# Editing a minibinder against an Actinomycetes peptidase

The target is a peptidase from Actinomycetes.

Target sequence, possibly a single domain: MRRSRAQRFDDLVIASIERLTREWREQLAKIEFAVEDVPTLDDWTHDWVPLARAFASTGPLPARIVIFRRPIETRAISVQGLRELVNDVVVEQIAEMFGVEPEDVDPSYGKNH

Starting binder: EEEEEEEEARGRREYLVITLVDAGGDVFLRVRYVVTDLPTGHSRVISEKEIRVFSSEEERRRRR

All structures and binding effects here are computed estimates that await experimental confirmation.

1. After L16R and V17L, the predicted interface is about as stable as before, so the starting binder remains the working design. On the binder's first strand, R16 gains salt bridges to target D10 and D37, but loses contact with target I14 and approaches the target's positive R69. L17 adds packing against target A34. These effects may cancel.

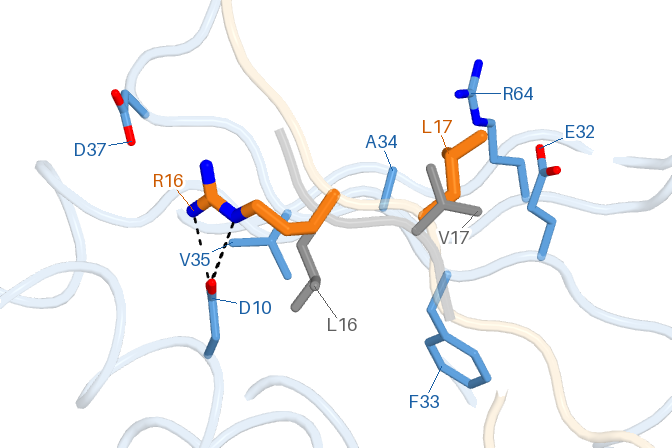
L16R and V17L near target D10, A34 and D37, with old side chains gray, new ones orange and target residues blue. Throughout, dashed lines are the polar contacts of just the one model drawn; a bond that most other predictions lack is treated as absent in the text.

2. D22V, F54I and R62E are together predicted to be binding-neutral and are not kept. V22 loses the salt bridge to target R25, while I54 packs against target T21 instead of R25. The charge reversal at binder position 62 swaps salt-bridge partners, from target E23 to R22, perhaps compensating.

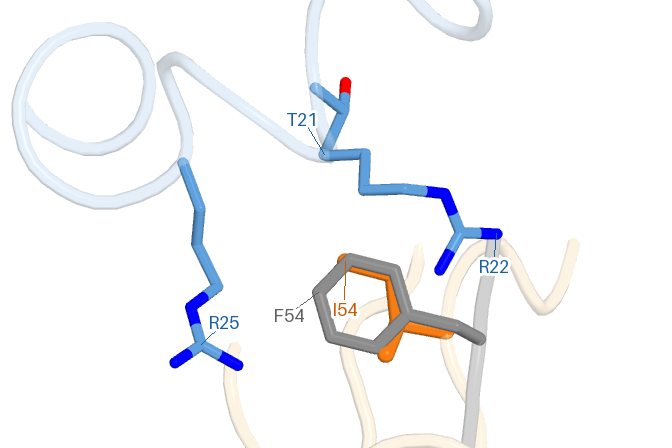
F54I beside target T21, R22 and R25.

3. With V17G and F54L, the binder is expected to grip about the same, and neither edit stays. Glycine gives up packing against target E32, and leucine only grazes target R22. A new salt bridge from binder R13 to target E36 may offset the losses.

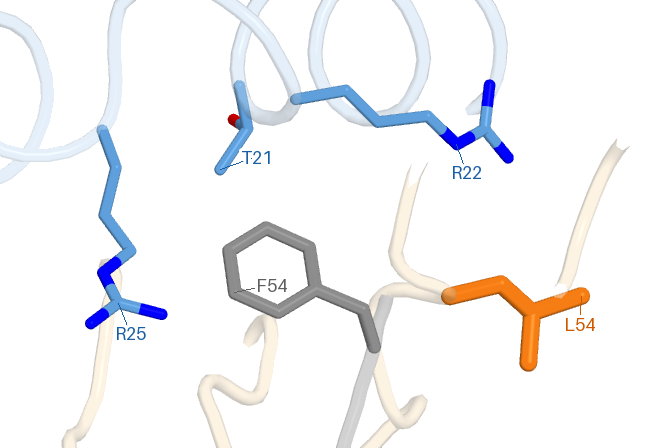
F54L beside target T21, R22 and R25.

4. After Y15W, V17L and D22M, the modelled interface is more stable, and this candidate becomes the working design. Tryptophan's larger ring covers target A34 as well as E36, while L17 stays against target E32. M22 replaces a salt bridge to target R25 with packing, which arginine's long side chain allows. Broader nonpolar contact may help, though no edit is isolated.

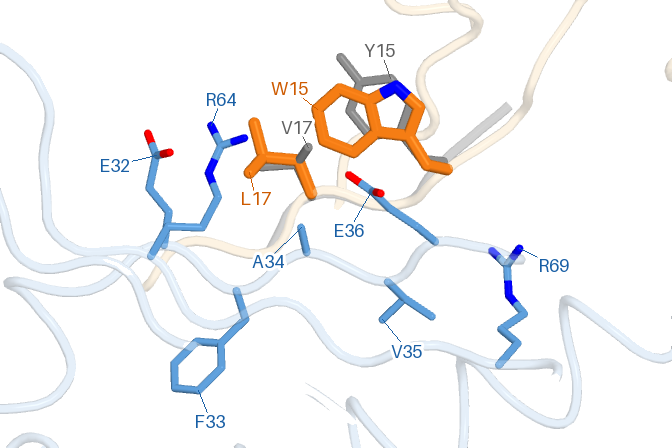
Y15W and V17L beside target E32, A34 and E36.

5. W15Y with L17Y is a predicted loss for binding and is dropped. Y15 keeps target E36 but no longer covers A34, and Y17 leaves target E32 for A34. The tryptophan and leucine pair seems to fit this target strand better.

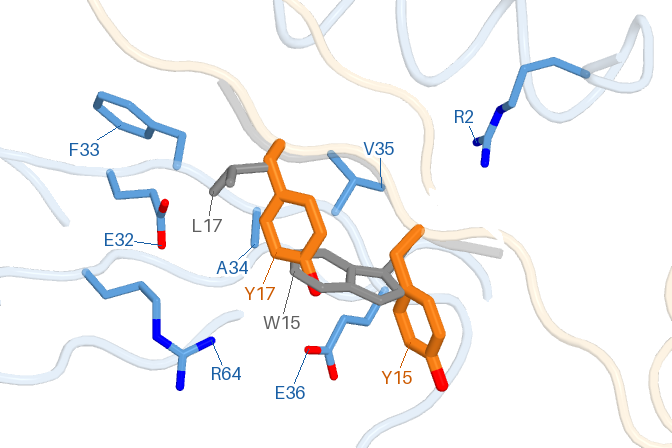
W15Y and L17Y beside target E32, A34 and E36.

6. With E14P, W15Y and L17R, the binder is expected to grip worse, so the working design stands. Y15 again loses target A34, and R17 packs there instead of pairing with the target's acidic E32. Proline may also strain the binder's strand. New contacts from binder R13 and Y33 apparently cannot compensate.

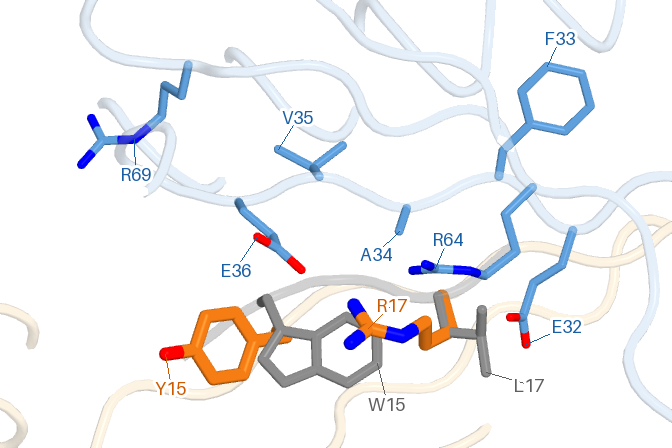
L17R and W15Y beside target E32, A34 and E36.

7. After E3R and R52W, the computed interface is about as stable as before, and both are set aside. Binder position 3 has no lasting target contact either way, and position 52 only brushes target E18, which probably explains the indifference.

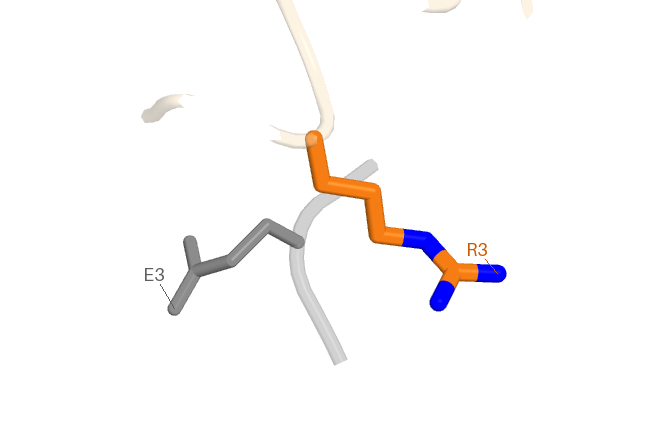
E3R, with the old binder overlaid on the new pose and no target residue near enough to draw.

8. E1D with L16R is a predicted gain for binding, and both enter the working design. R16 again trades packing against target I14 for salt bridges to D10 and D37, preserving its backbone hydrogen bond to target V35. Binder position 1 makes no steady contact before or after, so arginine is the likelier contributor. Yet candidate 1 also contains L16R and is neutral, suggesting that context matters.

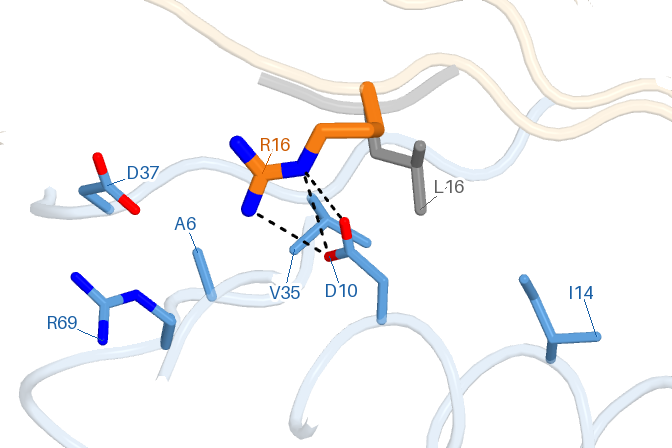
L16R among target D10, I14, V35, D37 and R69.

9. With L20V and R62E, the modelled grip is about the same, and neither is adopted. The shorter V20 retains target L28 and A29 but loses T21 and R25. E62 removes a positive charge near target R22, and binder I18 regains target I17, possibly balancing the lost packing.

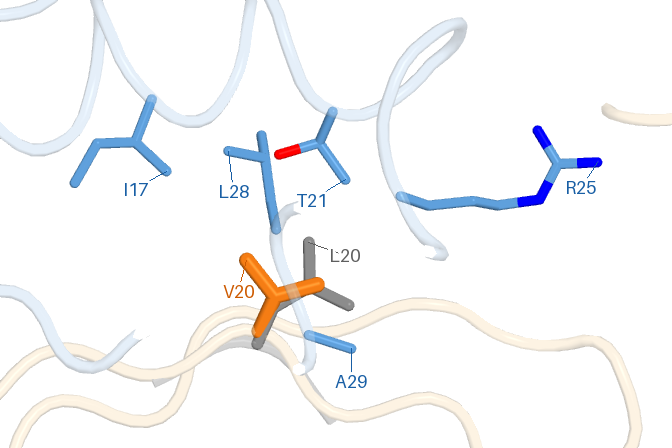
L20V among target T21, R25, L28 and A29.

10. After E8R and V27A, the predicted interface is more stable, and both join the working design. On the binder's second strand, A27 packs against target R25, which valine only grazed, and binder V53 gains a hydrogen bond to target T21. The smaller residue may allow a closer fit. R8, previously an uninvolved glutamate, sits near the target's like-charged R70 with no evident benefit, but the edits are not tested separately.

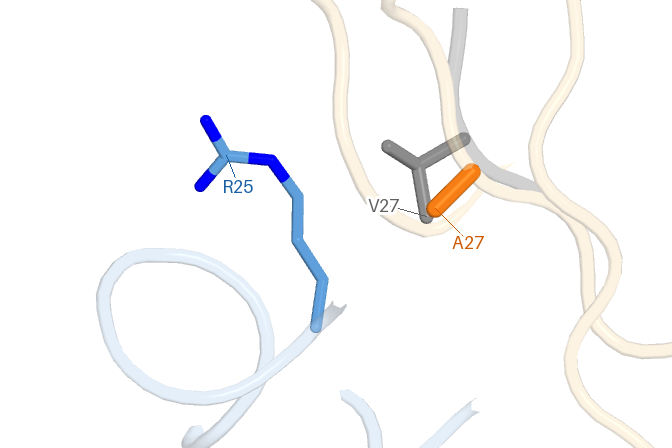
V27A beside target R25.

11. E4D with L20V is a large predicted loss for binding and is discarded. In the binder's first helix, E4 forms salt bridges to target R69 and R70; aspartate has the same charge but makes neither, perhaps for lack of reach. V20 keeps target L28 and A29 and adds T21, but the binder shifts and its I51 leaves target I14.

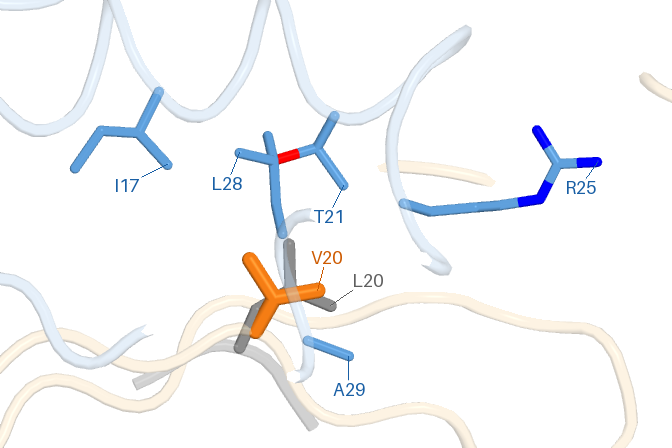
L20V near target T21, L28 and A29.

12. With E2P, L20V and I46P, the binder is expected to grip far worse, and none is kept. The contacts do not explain this: binder positions 2 and 46 stay off the target, and V20 retains target L28 and A29. Proline lacks a backbone hydrogen-bond donor and might disturb the binder's fold, particularly its third strand.

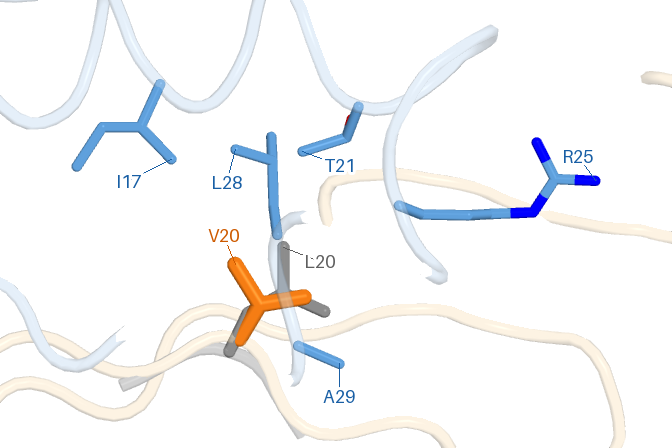
L20V with target I17, L28 and A29.

13. After E14P and L20V, the modelled interface is far less stable, so the working design stands. P14 packs more closely against target D37, but V20 only skims target L28 and A29. The binder shifts, separating its T19 from target E32 and its A27 from target R25. Both edits lie in the first strand and may unsettle its alignment.

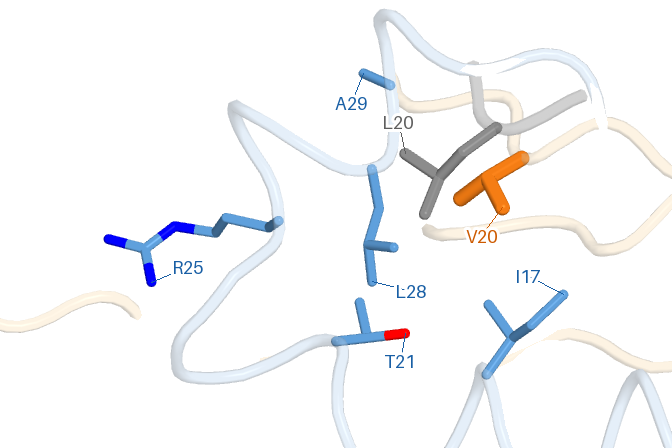
L20V alongside target R25, L28 and A29.

14. R16Q, A27M and Y33I are a large predicted loss for binding and are dropped. The binder cannot be placed reliably, so its new contacts are unknown. Neutral glutamine cannot reproduce the salt bridge to target D10, and methionine might crowd target R25. Binder Y33 had only slight contact with target D10 to lose.

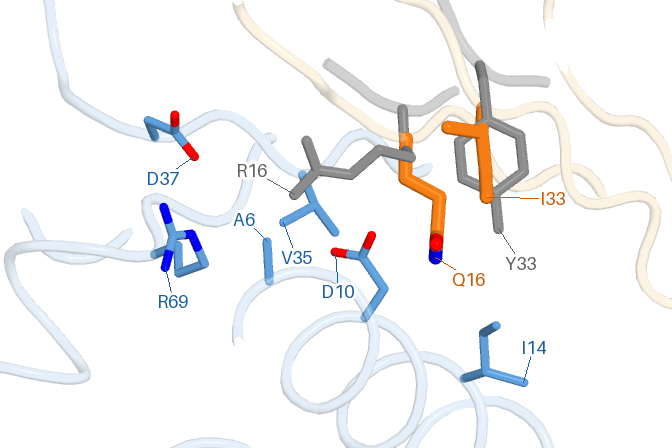
R16Q and Y33I with target D10, I14 and D37.

15. With L20V and K49R, the predicted grip is worse, and neither stays. R49 turns a glancing contact with target D11 into a salt bridge, and V20 retains target L28 and A29. Binder R62 loses its packing against target R22, but the contacts give no clear cause.

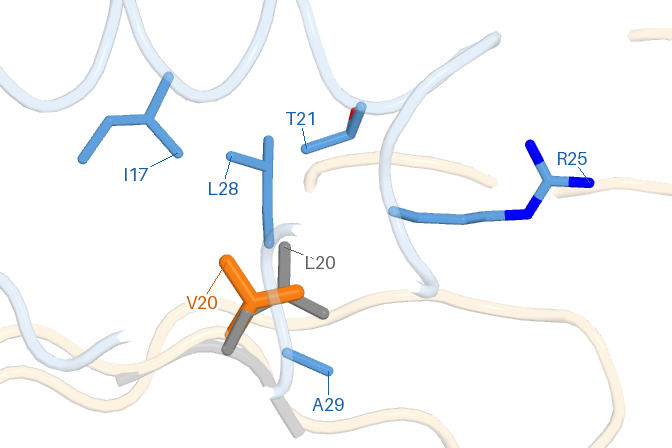
L20V amid target I17, T21, L28 and A29.

16. After R16N, L29V and F54Y, the computed interface is less stable, leaving the working design unchanged. N16 holds target D10 with a hydrogen bond instead of a salt bridge, and V29 keeps target I14 but loses I17. Y54 preserves phenylalanine's contacts, so the two shortened side chains are the likelier causes.

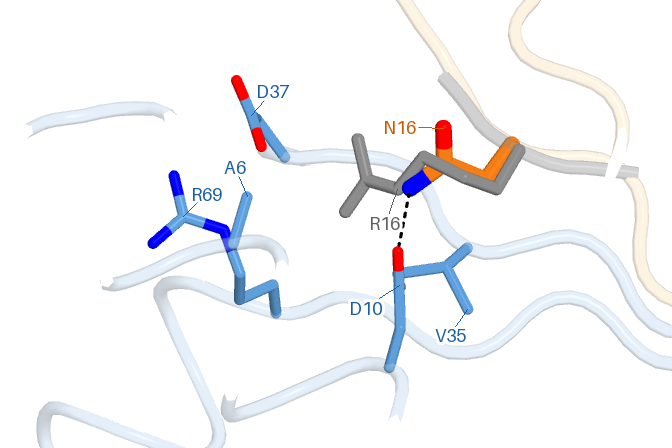
R16N beside target D10, V35 and D37.

The best design is candidate 10, which carries E1D, E8R, Y15W, L16R, V17L, D22M and V27A. It is predicted to bind far better than the start, with a confidently modelled interface.

Final binder: DEEEEEERARGRREWRLITLVMAGGDAFLRVRYVVTDLPTGHSRVISEKEIRVFSSEEERRRRR

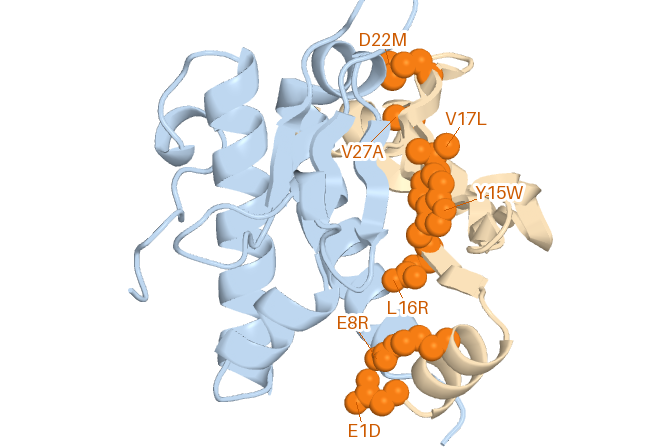
The final complex, with the target pale blue, the binder pale orange and side chains that differ from the start as orange spheres.

The predictions favor a binder whose first strand pairs with the target's, through backbone hydrogen bonds from binder R16 to target V35 and binder I18 to target F33. Although edited in groups, the preferred side chains appear to be a broad aromatic at binder position 15, over target A34 and E36, arginine at 16 facing target D10, and leucine at 17 against target E32.

Along the target's helical surface, the models favor mostly nonpolar packing: binder M22 and small A27 against target R25, binder L29 against target I14 and I17, and binder V53 and F54 around target T21. Binder E4 supplies a long acidic side chain for target R69 and R70, and binder D1 also pairs with R69 in the final model.

Leucine is the safer choice at binder position 20, against target L28 and A29. Valine is tolerated in candidate 9, but every later candidate containing it fares worse, always alongside other edits. The predictions also argue against prolines in the binder's strands, shortening its E4 or L29, and replacing its R16 with a neutral amide.